Target, phosphocarrier protein HPr from Actinomycetes: MVKETITIKAAEGLHARPAAEFVRIAATAGHAVLIAKSNGNKVRGDSILSLLSLGVKQGEKLTIEVTGPDEESLLQSLITVVSGSNNR

Starting minibinder, 87 residues: SSEEEEEEEDEDAFEIIELAVAELREYIRKVKKARRKNGDSKLAKKKIYKRLRKARKIVKPFLKKYLNDDELRRYLDRKLDKIKKSV

In silico complex, binder last:
Amino acid sequence: MVKETITIKAAEGLHARPAAEFVRIAATAGHAVLIAKSNGNKVRGDSILSLLSLGVKQGEKLTIEVTGPDEESLLQSLITVVSGSNNR
Amino acid sequence: SSEEEEEEEDEDAFEIIELAVAELREYIRKVKKARRKNGDSKLAKKKIYKRLRKARKIVKPFLKKYLNDDELRRYLDRKLDKIKKSV
């Protein structure tokens, strides 16, 4: 299991496109992804309904946990998606 | 161009709906499995309709440019009709 906490810097927060891409990656077979906003409860990261219900805004912290055979690579992909960066 | 950005948002909205439908189908399957254990079809239907209403409220802000509340409700009802009727 790996986890990392990031701060959402995109002005629009976790918008529809990054949210859909996040869910698609988080649903990778053999992996379990959990997400939490700040000190909130963990929810499934492969659930579009759960992810959208968090309502993550610019400046808020998101904790992403990944367990699976490719957990480090998957975590990095998920961070890239929600960070709004085109680099890496 | 703002027109190109609007077309991209249409694709994102479609992806949101597709993901929500897949998730709702899975939820309905689980409710059906639990119904087979206790045999309460009325409770199972209640759980499904409650989940559908909640899901509409969650996705609505991301889709309101394209679908009003009635259109979203009808869309989800159509996509899930066959699996709902077998509960």

The site is a largely helical face of HPr, where Ala16, Ala20, Val23, Ile48, Leu49 and Leu52 form a hydrophobic patch. The binder covers it with Ile16, Leu19 and Leu24 from helix 1 and Ala55, Ile58 and Phe62 from helix 2. Binder Glu23 hydrogen-bonds to target Ser47 and the adjacent backbone. At the rim, binder Glu8 and Asp12 form salt bridges with target Arg17, and binder Glu15 with target Arg24. All structures and binding effects here are computed, and would need confirming by experiment.

Round 1. E23T, in helix 1, leaves the design a weaker binder by prediction. Glu23 hydrogen-bonds to target Ser47 and the backbone of Ile48 and Leu49, whereas threonine only rests against Leu49, probably too short to reach those donors. The salt bridge from binder Asp12 to target Arg17 also goes. The starting design remains the parent sequence.

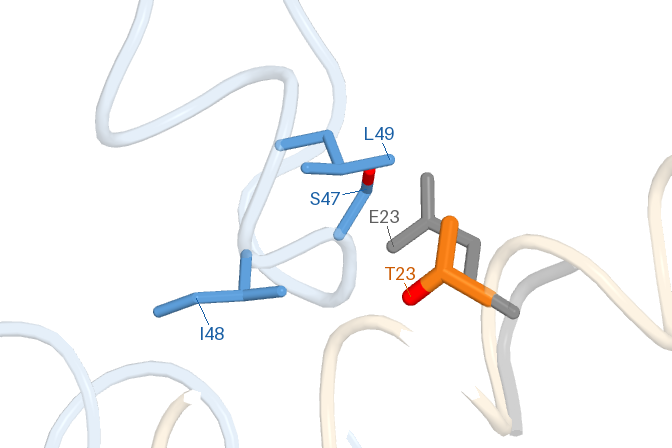
E23T, with the old side chain in gray, the new one in orange, and target Ser47, Ile48 and Leu49 in blue. Dashes in these pictures mark polar contacts in a single prediction; the description keeps to bonds found in a majority of the models.

Round 2. In silico, the K65S variant's affinity improves over the parent sequence. Neither residue at this helix 2 position makes lasting contact with HPr, so the effect is presumably indirect. Binder Glu9 and Tyr66 now meet target His15, the tyrosine with a hydrogen bond, while binder Ile16 and Leu19 lose target Leu52 and Val23, respectively. K65S is carried forward.

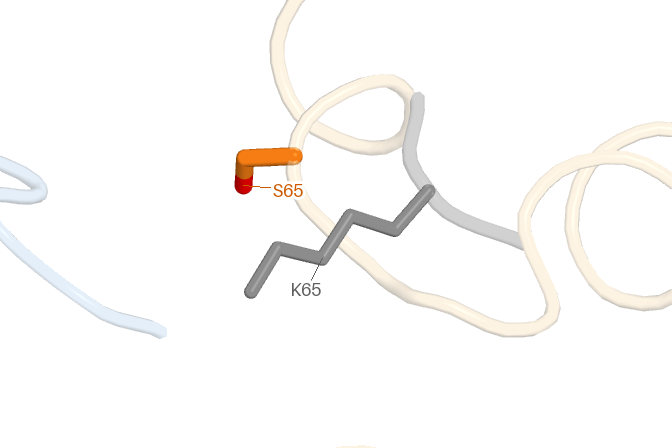
K65S, with the old binder laid onto the new pose and no target residue near enough to draw.

Round 3. One would expect the I58L variant to bind more weakly than the parent sequence. From helix 2, Ile58 touches target Leu49, Leu52 and Ser53. Leucine is similarly hydrophobic but branches farther out and misses Leu52, suggesting that shape matters here. Binder Glu15 gains contact with target Ala20, apparently too little to compensate. Ile58 stays.

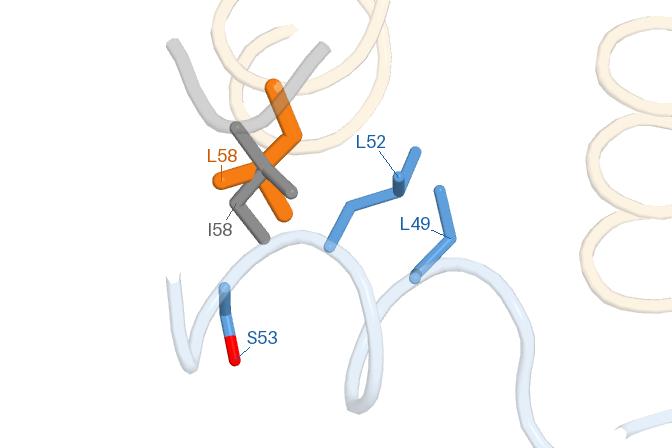
I58L beside target Leu49, Leu52 and Ser53.

Round 4. Should Y66F be adopted, the target is predicted to be held more weakly. Tyr66, in helix 2, lies against target His15 and Ala16, hydrogen-bonding to the histidine and to the alanine's backbone. Phenylalanine keeps only the packing against Ala16, and binder Glu9 also leaves His15. The missing hydroxyl is the likely cause, and the mutation is dropped.

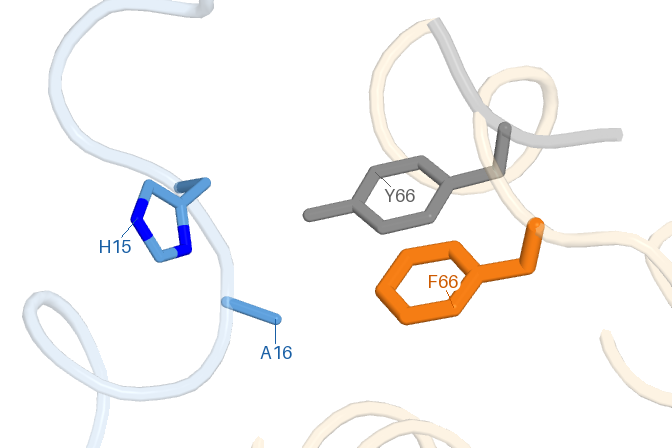
Y66F with target His15 and Ala16.

Round 5. Where L19K is made, modelled affinity slips. Leu19 in helix 1 covers target Ala20 and Ile48, while lysine reaches only Ile48 and brings a charge that probably suits this nonpolar surface poorly. Binder Glu9 and Tyr66 also lose their hold on target His15. Leu19 is retained.

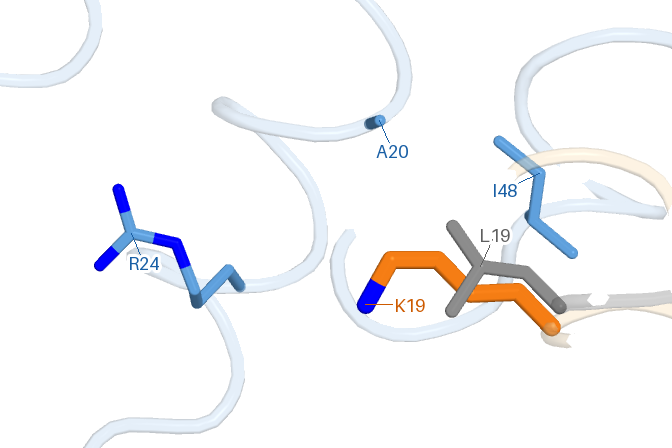
L19K near target Ala20, Arg24 and Ile48.

Round 6. A20Y makes for a far weaker predicted binder. The small Ala20 of binder helix 1 sits against target Leu49. With tyrosine there, the complex cannot be modelled reliably, so there are no new contacts to read. A plausible inference is that the ring has no room between the two proteins. The alanine stays.

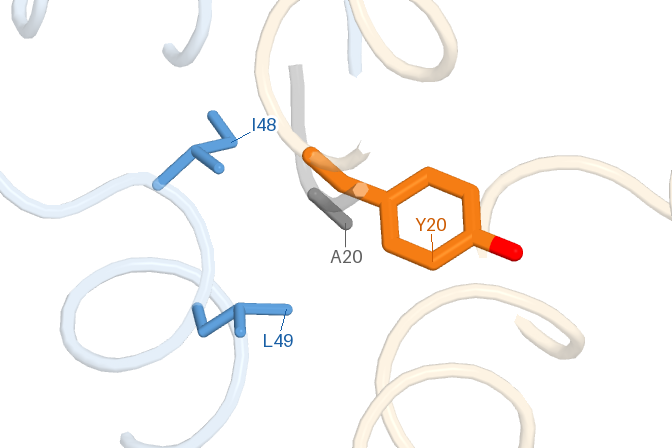
A20Y with target Ile48 and Leu49.

Round 7. The computed affinity of I16L is on par with the parent sequence. At this helix 1 position, leucine keeps target Ala16 and Ile48 and trades target Ala20 for Leu52, seemingly an even exchange. Binder Glu9 loses target His15, and binder Glu23 its bond to the Leu49 backbone, without evident net cost. The mutation is not kept.

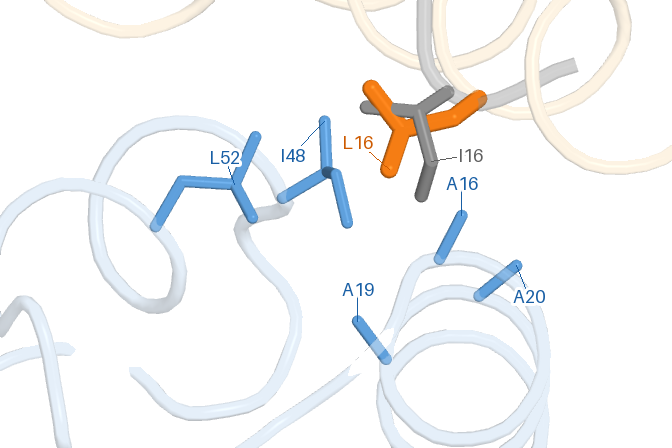
I16L among target Ala16, Ala19, Ala20, Ile48 and Leu52.

Round 8. One would expect K79G to bind the target more tightly than the parent sequence does. Position 79 is in helix 3, and neither lysine nor glycine engages HPr. Binder Glu15 gains target Ala20, while binder Ala20 loses target Leu49 and binder Glu9 and Phe62 lose target His15. These shifts do not explain the result, and glycine usually destabilizes a helix. K79G joins K65S in the parent sequence.

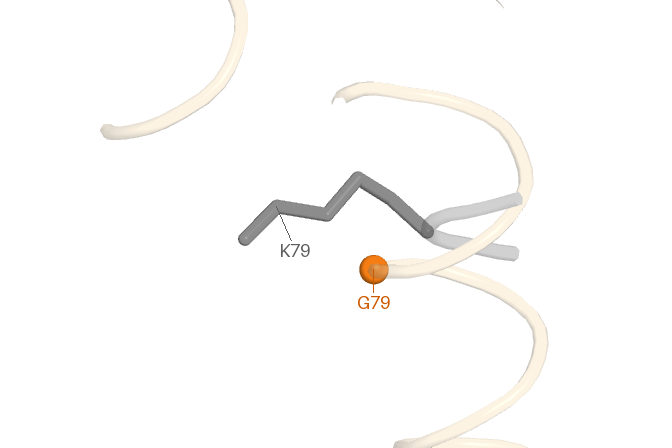
K79G, with no target residue close enough to show.

Round 9. Should E26R be adopted, the modelled grip on the target stays the same. The mutation reverses a charge on helix 1, but neither side chain has a persistent partner on HPr, which may be why it matters so little. Glu26 remains.

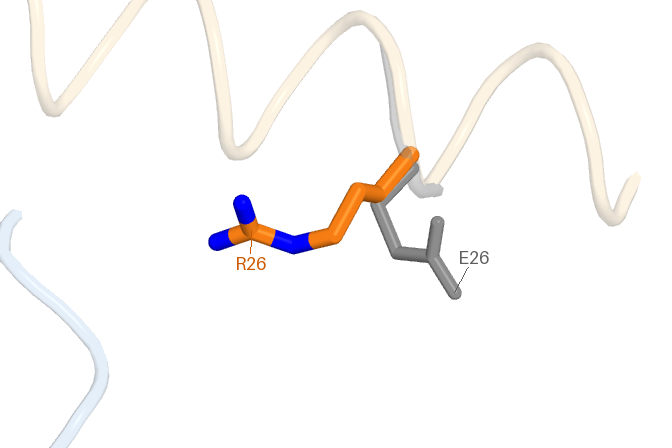
E26R, with no target residue within drawing range.

Round 10. Where E23D is made, predicted affinity falls sharply. Aspartate keeps the glutamate's hydrogen bonds to target Ser47 and the Ile48 and Leu49 backbone. Elsewhere, binder Ala20 regains target Leu49, but target Ala16 loses both its packing with binder Phe62 and its backbone bond to Tyr66. The shorter side chain may preserve its bonds only by pulling the binder out of position. Glu23 stays.

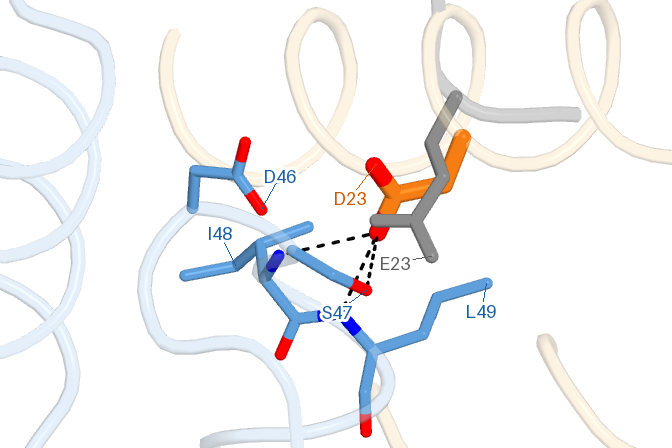
E23D beside target Asp46, Ser47, Ile48 and Leu49.

Round 11. F62Y leaves the design a much weaker binder in the model. Phe62, on helix 2, contacts target Ala16 and Leu52. Tyrosine keeps Leu52 and adds a hydrogen bond to its backbone, but exchanges Ala16 for His15, and binder Tyr66 loses its bond to the Ala16 backbone. Accommodating the new hydroxyl seems to disturb a more valuable arrangement, and F62Y is set aside.

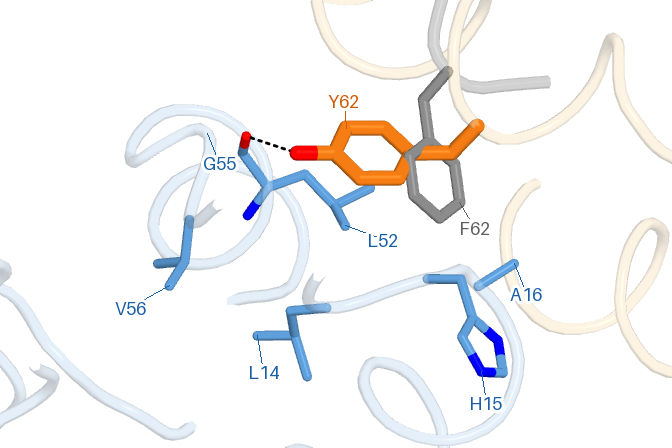
F62Y with nearby target residues, including His15, Ala16 and Leu52.

Round 12. In silico, the affinity of I58L, now made on the K65S/K79G background, declines steeply relative to the parent sequence. Isoleucine here touches target Leu52 and Ser53, and leucine touches Leu49 and Ser53. As in round 3, Leu52 is lost, which strengthens the inference that this contact matters. Ile58 is retained.

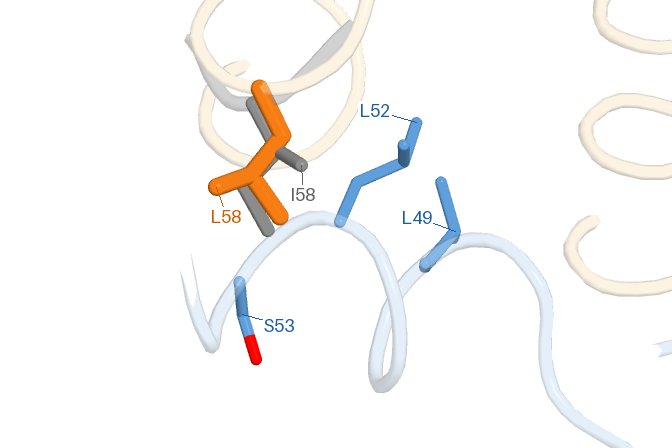
I58L in round 12, with target Leu49, Leu52 and Ser53.

Round 13. One would expect the Y66M variant to bind far more weakly than the parent sequence. Methionine still lies against target Ala16 but does not hydrogen-bond to its backbone, and binder Phe62 loses Ala16 altogether. Together with Y66F, this suggests that hydrophobic bulk alone is insufficient here. Tyr66 stays.

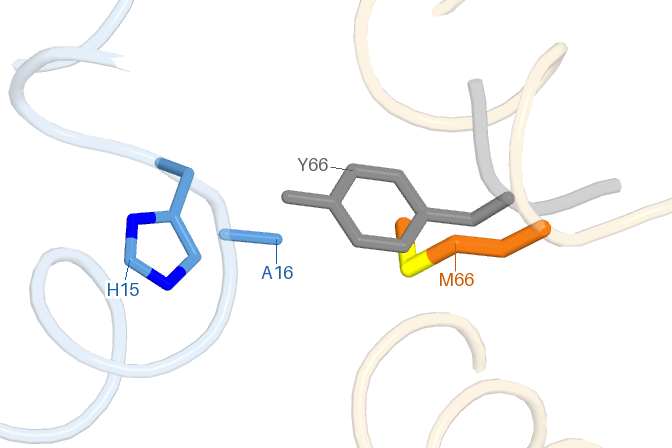
Y66M next to target His15 and Ala16.

Round 14. With D70A in place, the target is predicted to be held equally tightly. Neither aspartate nor alanine at this helix 3 position keeps contact with HPr, so the charge appears dispensable. The parent sequence is unchanged.

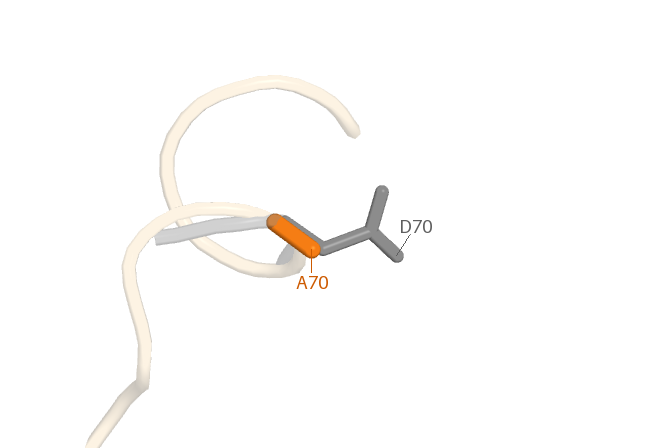
D70A, with no target residue near enough to appear.

Round 15. Where E8R is made, computed affinity is preserved. Glu8 of helix 1, salt-bridged to target Arg17 in the starting design, only grazes it in the parent sequence. Arginine puts a like charge nearby, but a flexible side chain at the rim can probably ease the repulsion in solvent. The mutation is not carried forward.

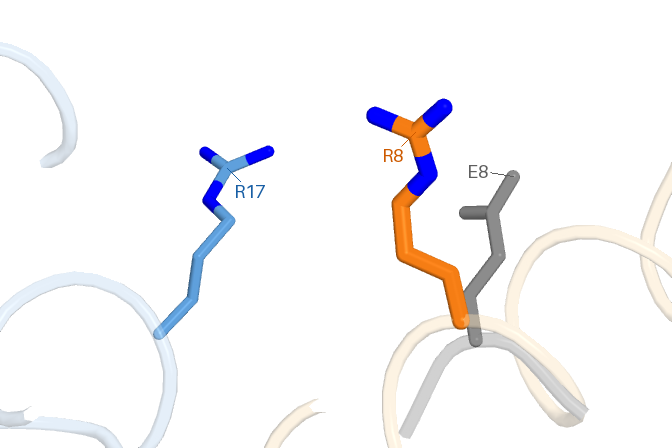
E8R near target Arg17.

Round 16. I16V leaves the design an about equally good binder by prediction. The smaller valine holds on to target Ala16 and Ile48 and gives up target Ala20. Leucine keeps the same pair in round 7, so these may be the contacts that count at this position. Ile16 remains.

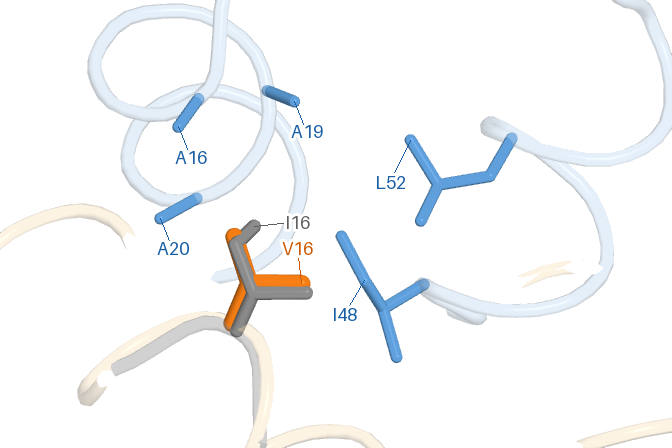
I16V among target Ala16, Ala19, Ala20, Ile48 and Leu52.

The best design overall is K65S/K79G, which has a confidently modelled interface and is predicted to bind far better than the start: SSEEEEEEEDEDAFEIIELAVAELREYIRKVKKARRKNGDSKLAKKKIYKRLRKARKIVKPFLKSYLNDDELRRYLDRGLDKIKKSV

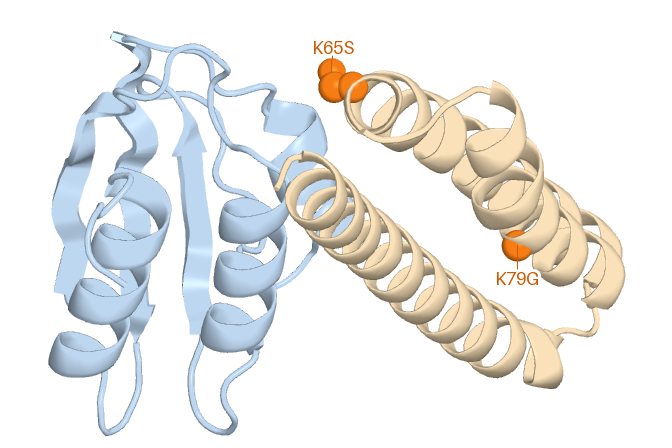
The final complex, with the target in pale blue, the binder in pale orange, and K65S and K79G as orange spheres.

The predictions favor a binder that covers HPr's hydrophobic patch with closely fitted nonpolar side chains. On helix 1, that means leucine rather than lysine at 19, a small residue such as alanine at 20, and an aliphatic residue at 16, where isoleucine, leucine and valine serve about equally. On helix 2, it means Ile58 against target Leu52, and Phe62 spanning target Ala16 and Leu52. Binder Leu24 and Ala55 contact target Leu49, and Asp12 and Glu15 meet target Arg17 and Arg24, but these binder positions are untested.

The favored polar anchors are binder Glu23, whose full length seems needed at target Ser47 and the adjoining backbone, and binder Tyr66, whose hydroxyl meets the backbone of target Ala16. The changes to avoid are shortening residue 23, removing the hydroxyl at 66, adding one at 62, moving the branch at 58 and placing a large ring at 20. Charge changes at binder positions 8, 26 and 70 make little difference. Both predicted gains, Ser65 and Gly79, arise outside the contact surface, so such positions are worth exploring even where the mechanism is unclear.